An aspartate set in a helix, among other acidic residues, is the most distinctive feature of this site on a YhcH/YjgK/YiaL family protein from Flavobacteriaceae.

The target sequence is: MIIDKLENHKLYSGLSDRIAMAFDYVTQTDLANTPIGTYEIDDDKVFAIVMEYITKDIDEANCEGHHAHIDLQYMISGTEYVGVTTLTNQTPISEDPEKDLDFYDTTSSLVKFDTGTFMIFFPDDLHMPSVHIDAPEKVKKVVVKIKVH

The starting design, a 93-residue minibinder, is: RRLRNSRLRLEMPAEKGSPEVEIEIDFEDLEVEVEIEDENGETEIEVELEDAEEIYDYIEDLLGELVEEYPEYPKGFYALQLRKLERRIERLQ

Co-folded model of the target and the binder:
């Protein structure tokens, strides 16, 4: 996984053309004023989901993984915590192949996800987003889904 | 902490032909509130139980009946909800 400030995105744009497209979208779009919804960047291969939600308690959150997509997540406003762990031997407790979404009952380590930072989750990067430690907080976030193949 | 480790929300998402179910559990008052929404409208159920063990059994039976009636729910999602419930009950002890 990768965690950095958006201003440092050029360090990572060489990883693939689709990751570069995702960073171009995030850096060139007025995300603060972008309505909630799904936006095509390169058909079904690269698309963005702009969302708003209230964070949840750790015991209410879901740990998830994606086999066919990389997540580039950017925090537009607000703060959440993300539980992270590497997929090694865990088996999913819930599977939804149509949505490219598995859920895991596994332990993870919380990492702070602040406004102006991004996270990249590769297929082996299990992540449990939307967590708060003290109190619920409203966040606006974009998730750019990047097809692996 | 103060955010009421005594409350827990569980859910079963709406799928084709399956209802959306939201469950709110209050471990201080030993109360379970269930909201079921489908094409026919919304049903709300509220029950009071005697302890955390009865809360677990009630939720397990409820979710078990839902997945039996509606196989459209994501495979194993109800088990994920029961694991959340188990973890919270262990923390309250």
């Amino acid at each position: 996984m990768i965690i950095d400030k958006l201003e440092n995105h050029k360090l990572y744009s060489g990883l693939s053309d689709r990751i570069a497209m995702a960073f171009d979208y995030v850096t060139q779009t007025d995300l603060a004023n972008t309505p909630i919804g799904t936006y095509e960047i390169d058909d079904d291969k690269v698309f963005a989901i702009v969302m708003e939600y209230i964070t949840k308690d750790i015991d209410e959150a879901n740990c998830e993984g994606h086999h066919a997509h990389i997540d580039l997540q950017y925090m537009i406003s607000g703060t959440e915590y993300v539980g992270v762990t590497t997929l090694t031997n865990q088996t999913p407790i819930s599977e939804d192949p149509e949505k490219d979404l598995d859920f895991y009952d596994t332990t993870s380590s919380l990492v702070k996800f602040d406004t102006g930072t991004f996270m990249i989750f590769f297929p082996d990067d299990l992540h449990m987003p939307s967590v708060h430690i003290d109190a619920p907080e409203k966040v606006k976030k974009v998730v750019v889904k990047i097809k692996v193949h | 902490r103060r955010l009421r480790n005594s409350r827990l929300r569980l859910e079963m998402p709406a799928e084709k032909g399956s209802p959306e179910v939201e469950i709110e559990i209050d471990f201080e008052d030993l109360e379970v509130e269930v909201e079921i929404e489908d094409e026919n409208g919304e049903t709300e159920i509220e029950v009071e139980l005697e302890d955390a063990e009865e809360i677990y059994d009630y939720i397990e039976d409820l979710l078990g009946e839902l997945v039996e009636e509606y196989p459209e729910y994501p495979k194993g999602f109800y088990a994920l909800q029961l694991r959340k419930l188990e973890r919270r009950i262990e923390r309250l002890q």

Structures and outcomes alike are computer predictions, with nothing measured in a laboratory. The aspartate is the target's Asp59, and the binder approaches it mainly with its second helix. Every substitution is made in the binder, on the best design so far, and each candidate is compared with that design.

The first candidate changes Pro74 to Ser. This proline, in the second helix, only grazes the target's Ser94, Glu95 and Asp96. The change decreases predicted affinity and is dropped. The serine hydrogen-bonds to the backbone of target Ile93 and rests against Ser94, but binder Glu15 loses its salt bridge to target Lys99 and binder Lys75 loses its hydrogen bonds. In this setting, the losses may outweigh the gains.

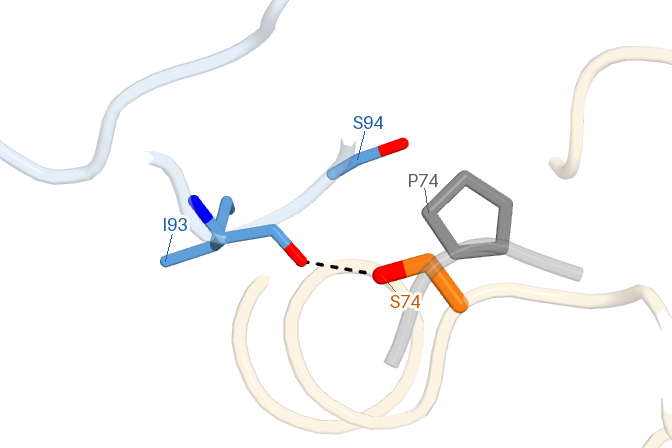
Pro74 to Ser near Ile93 and Ser94, with the old side chain in gray, the new in orange and target residues in blue. Each close-up shows one of several predicted models, with close polar atoms joined by dashes; the discussion ignores those that don't recur across predictions.

The next candidate combines Leu3 to Asp, Pro74 to Phe and Arg88 to Tyr. Leu3 brushes target Asp134 and Pro74 makes only light contact, whereas Arg88 forms salt bridges with target Asp57 and Asp59. Predicted affinity falls sharply, and no reliable complex emerges. Removing a positive charge from an acidic patch is a plausible cause, though the three effects cannot be separated.

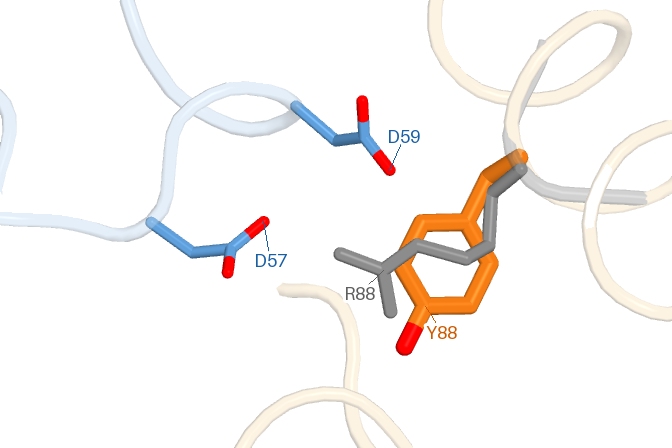
Arg88 to Tyr, overlaid on the earlier pose, with target Asp57 and Asp59.

Arg9 to Phe, Pro74 to Leu and Arg91 to His come next. Arg9, in the first strand, hydrogen-bonds through its backbone to target Glu60, Pro74 skirts target Ser94, and Arg91 pairs with target Asp59. With these in place, the target is predicted to be engaged far less well, in no dependable orientation. Histidine, short and mostly neutral, probably replaces arginine poorly.

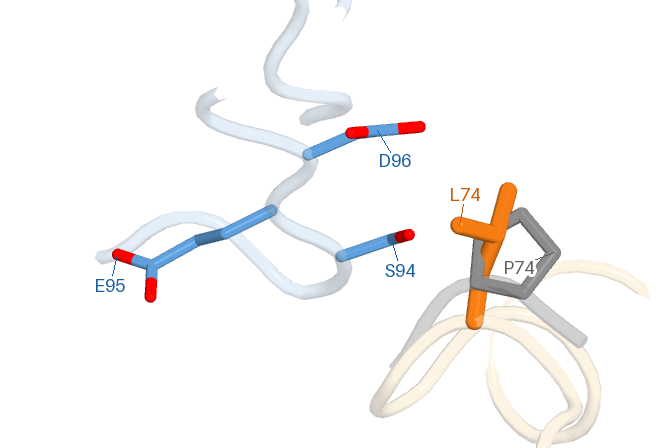
Pro74 to Leu beside target Ser94, Glu95 and Asp96.

Ala14 to Gly alters a loop residue with no lasting target contact. Predicted binding holds steady, and the alanine is retained. Glycine makes no lasting contact either, so the missing methyl group seems unimportant here.

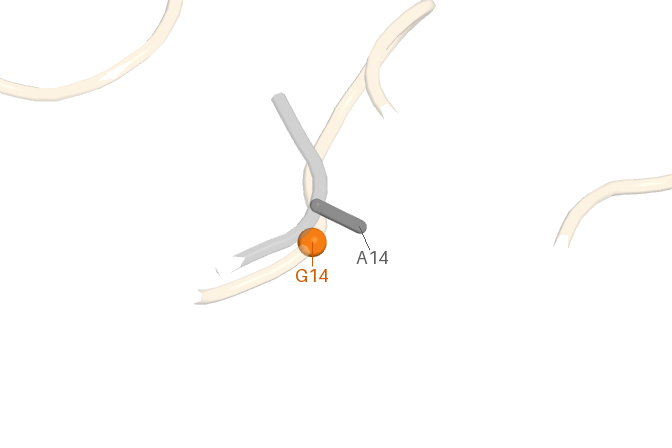
Ala14 to Gly, with no target residue near enough to show.

Another candidate joins Gly76 to Leu, Phe77 to Met and Lys84 to Tyr. Gly76 grazes target Ile93 and Ser94, Phe77 lies against target Phe103, and Lys84 hydrogen-bonds to target Asn62 and the Glu60 backbone. Together they greatly decrease predicted affinity, leaving the binder's placement uncertain. Crowding at position 76, a lost aromatic ring and a lost charge could each contribute.

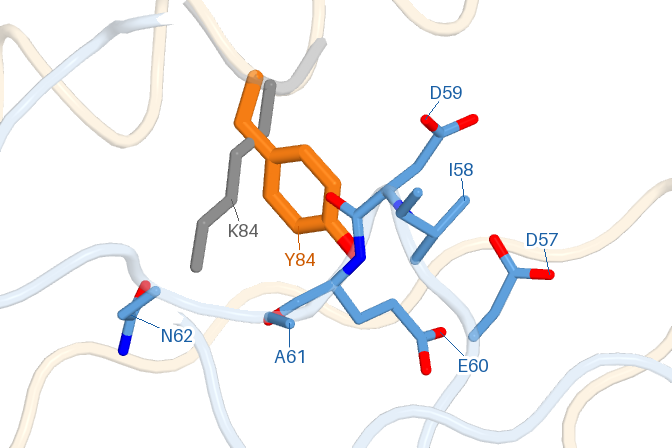
Lys84 to Tyr, overlaid on the earlier pose, with target Asp59, Glu60 and Asn62.

Arg83 to His, Arg87 to Lys and Arg91 to Asn all alter one helical face. Arg83 and Arg87 form salt bridges with target Asp105, and Arg91 with target Asp59. The prediction registers a large drop in affinity and offers no trustworthy pose. Arginine's long reach and ability to donate several hydrogen bonds suit carboxylates, and these replacements probably offer less.

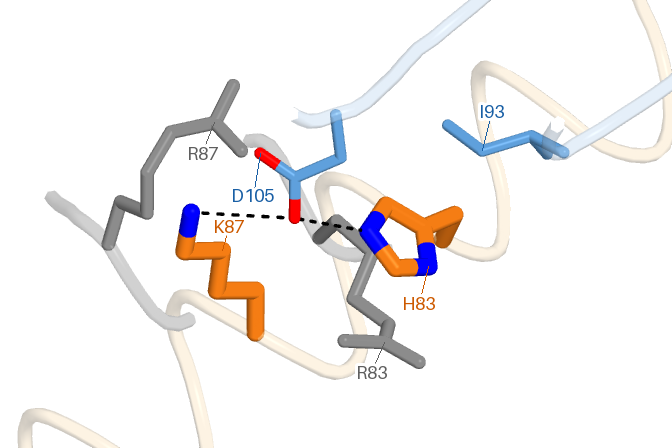
Arg83 to His and Arg87 to Lys near target Ile93 and Asp105.

The following candidate carries Arg9 to Glu, Leu80 to Phe and Arg88 to Val. Arg9 contacts target Glu60, Leu80 nestles against target Ile93 and Phe103, and Arg88 pairs with target Asp57 and Asp59. Modelled engagement is much worse than for the best design so far, with no convincing arrangement. Trading two positive charges for a negative one likely disfavors this acidic surface, and phenylalanine may be too bulky.

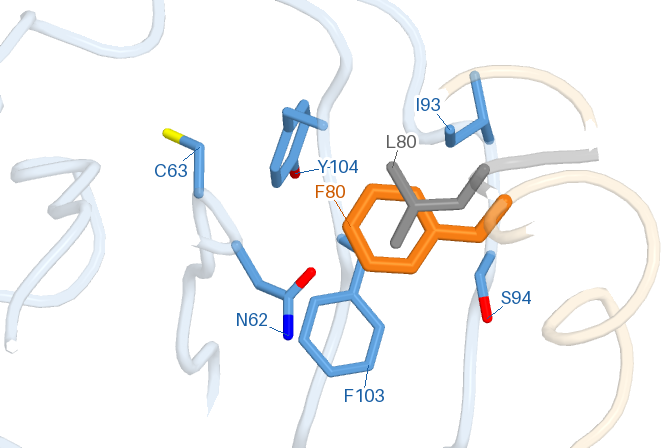
Leu80 to Phe among target Asn62, Ile93, Ser94 and Phe103.

Lys75 to Ile, Phe77 to Leu and Arg83 to Gln are tried together. The backbone of Lys75 hydrogen-bonds to target Ser94 and Glu95, Phe77 meets target Phe103, and Arg83 contacts target Ile93 and Asp105. Predicted binding weakens greatly, and the complex is poorly defined. A smaller hydrophobic group and two lost charges are all possible causes.

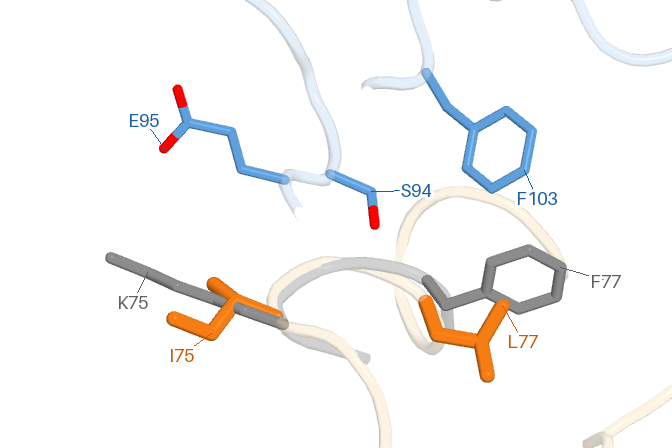
Lys75 to Ile and Phe77 to Leu with target Ser94, Glu95 and Phe103.

Next come Leu3 to Asp, Ile55 to Ala and Lys84 to Arg. Leu3 brushes target Asp134, Ile55 in the first helix has no stable target contact, and Lys84 bonds to target Glu60 and Asn62. The set decreases predicted affinity. Arg84 hydrogen-bonds to target Asn62 and the backbones of Asp59 and Ala61, while Asp3 and Ala55 make no lasting contact. The binder shifts and loses its salt bridge to target Lys99, but no single substitution can be blamed.

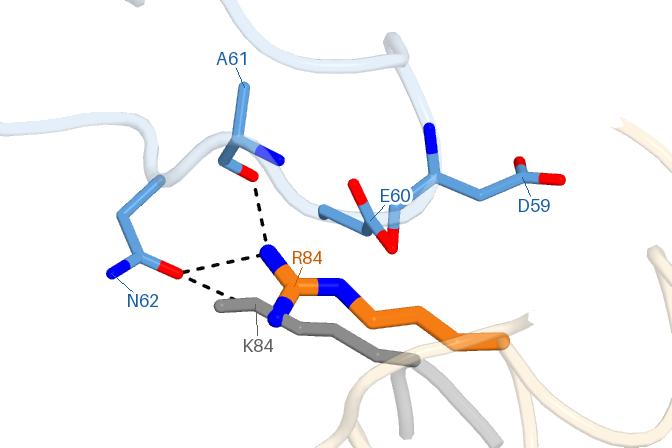
Lys84 to Arg beside target Asp59, Glu60, Ala61 and Asn62.

Phe77 to Trp enlarges the ring that sits against target Phe103. Predicted affinity rises, and this becomes the best design so far. Trp77 keeps that contact and adds a hydrogen bond from its backbone to target Ser94. The broader ring probably fills this partly hydrophobic surface better, which would fit the poor showing of candidates containing methionine or leucine here.

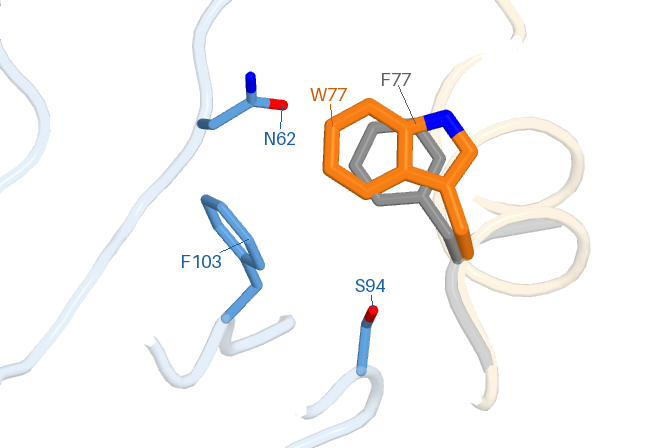
Phe77 to Trp with target Asn62, Ser94 and Phe103.

On the Trp77 design, a candidate adds Leu8 to Gly, Pro74 to Leu and Lys84 to Arg. Leu8 rests on target Asp59, Pro74 skims target Ser94, and Lys84 bonds to target Glu60 and Asn62. The target is predicted to be held far less well, with no credible pose. Glycine removes a packing side chain and may loosen the strand, and leucine may fit poorly at position 74.

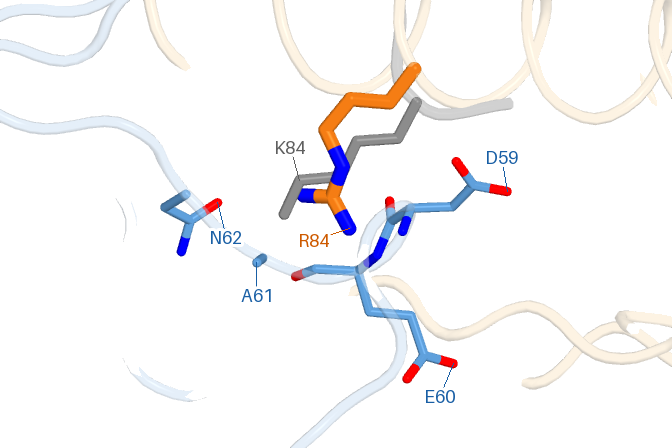
Lys84 to Arg, overlaid on the earlier pose, with target Asp59, Glu60, Ala61 and Asn62.

Asn5 to Gly and Ser18 to Glu, both in loops, accompany Pro74 to Ile. Asn5 grazes target Asp57, Ser18 has no regular partner, and Pro74 lightly touches target Ser94, Glu95 and Asp96. Predicted binding weakens severely, and the binder finds no clear placement. Such faint contacts explain little, although every candidate with a large hydrophobic residue at 74 has fared badly.

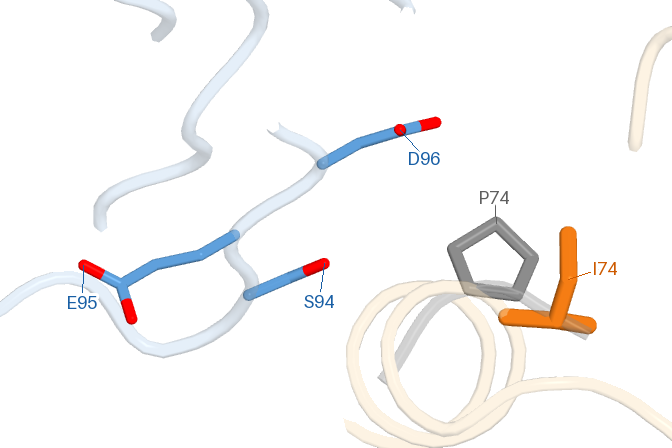
Pro74 to Ile beside target Ser94, Glu95 and Asp96.

Ala14 to Gly and Pro74 to Ser return, now with Gln81 to Phe. Of the old residues, only Pro74 touches the target, and faintly. The combination increases predicted affinity, and all three are carried forward. Gly14 just reaches target Lys99, while Ser74 and Phe81 make no lasting contact. The binder shifts, bringing its Pro13 onto target Phe103 and its Trp77 onto target Asn62 and Ile93, which may account for the gain. The salt bridge to target Lys99 disappears again, so it seems dispensable here.

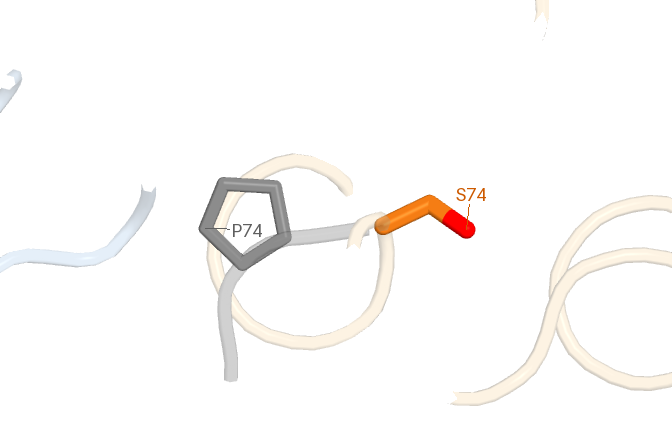
Pro74 to Ser, with the old binder overlaid on the new pose and no target residue near enough to show.

Leu8 to His, Arg83 to Gln and Arg91 to Tyr follow. Leu8 now lies against target Asp59 and Glu60, Arg83 pairs with target Asp105, and Arg91 with target Asp57 and Asp59. The prediction shows a steep fall in affinity and no reliable pose. Lost charge pairing is again a likely contributor.

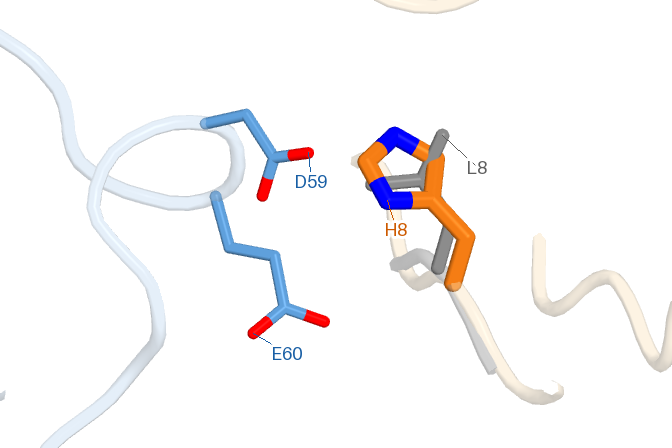
Leu8 to His near target Asp59 and Glu60.

A further candidate brings Glu15 to Lys, Lys84 to Arg and Leu85 to Ile. Glu15 skims target Ser94, Glu95 and Asp96, Lys84 now bonds to target Asn62 and the Asp59 and Ala61 backbones, and Leu85 makes no steady contact. The target is predicted to be engaged better than by the best design so far, and all three are kept. Lys15 hydrogen-bonds to the backbone of target Glu95 and lies against Asp96, while the backbone of binder Gly14 bonds to target Lys99. Arg84 keeps the lysine's partners, and Ile85 gains none. Reversing a charge beside acidic residues is an appealing explanation, but it is not tested alone.

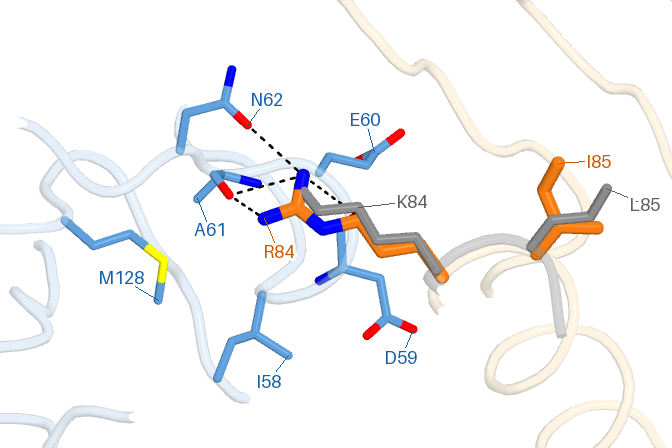
Lys84 to Arg and Leu85 to Ile with target Asp59, Glu60, Ala61 and Asn62.

Arg88 to Ser replaces a residue that forms salt bridges with target Asp57 and Asp59. With it, predicted binding weakens, so the arginine stays. Serine makes no lasting contact, presumably because it is short and uncharged. This agrees with the losses in candidates carrying tyrosine or valine here.

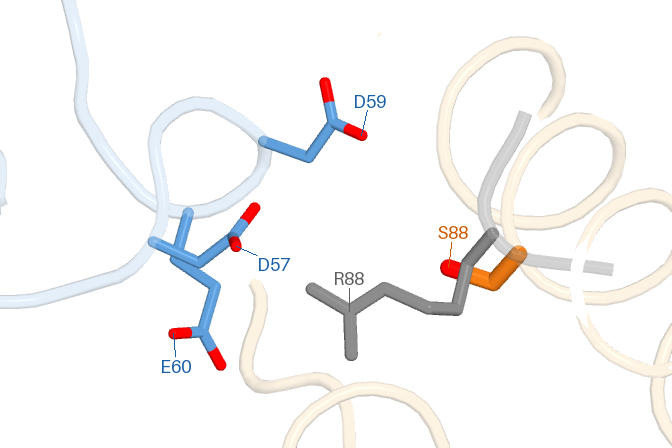
Arg88 to Ser with target Asp57, Asp59 and Glu60.

The best design overall carries Ala14 to Gly, Glu15 to Lys, Pro74 to Ser, Phe77 to Trp, Gln81 to Phe, Lys84 to Arg and Leu85 to Ile. Its interface is modelled with confidence, and it is predicted to bind far better than the start.

Its sequence is: RRLRNSRLRLEMPGKKGSPEVEIEIDFEDLEVEVEIEDENGETEIEVELEDAEEIYDYIEDLLGELVEEYPEYSKGWYALFLRRIERRIERLQ

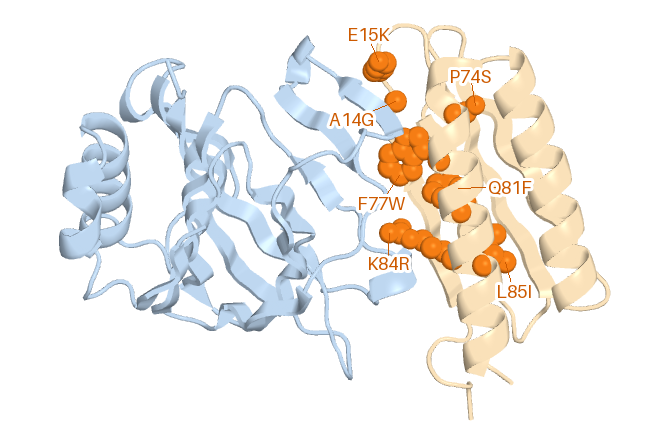
The whole final complex, with the target pale blue, the binder pale orange and the substituted side chains as orange spheres.

Against this target, the predictions favor a helix lined with long, positive side chains. Binder Arg87, Arg88 and Arg91 surround target Asp59, the latter two also reaching Asp57, while binder Arg83 pairs with target Asp105. Lysine or arginine at 84 supplies hydrogen bonds around target Asn62. They also favor a broad aromatic ring at 77, against target Ile93, Ser94 and Phe103. Single substitutions directly support Trp77 and Arg88. Combined changes suggest keeping leucine at 8 and 80 for packing, and placing lysine at 15 near target Glu95 and Asp96. On that same indirect evidence, the predictions disfavor stripping positive charge from the acidic site, shrinking the ring at 77, or putting a bulky hydrophobic side chain at 74.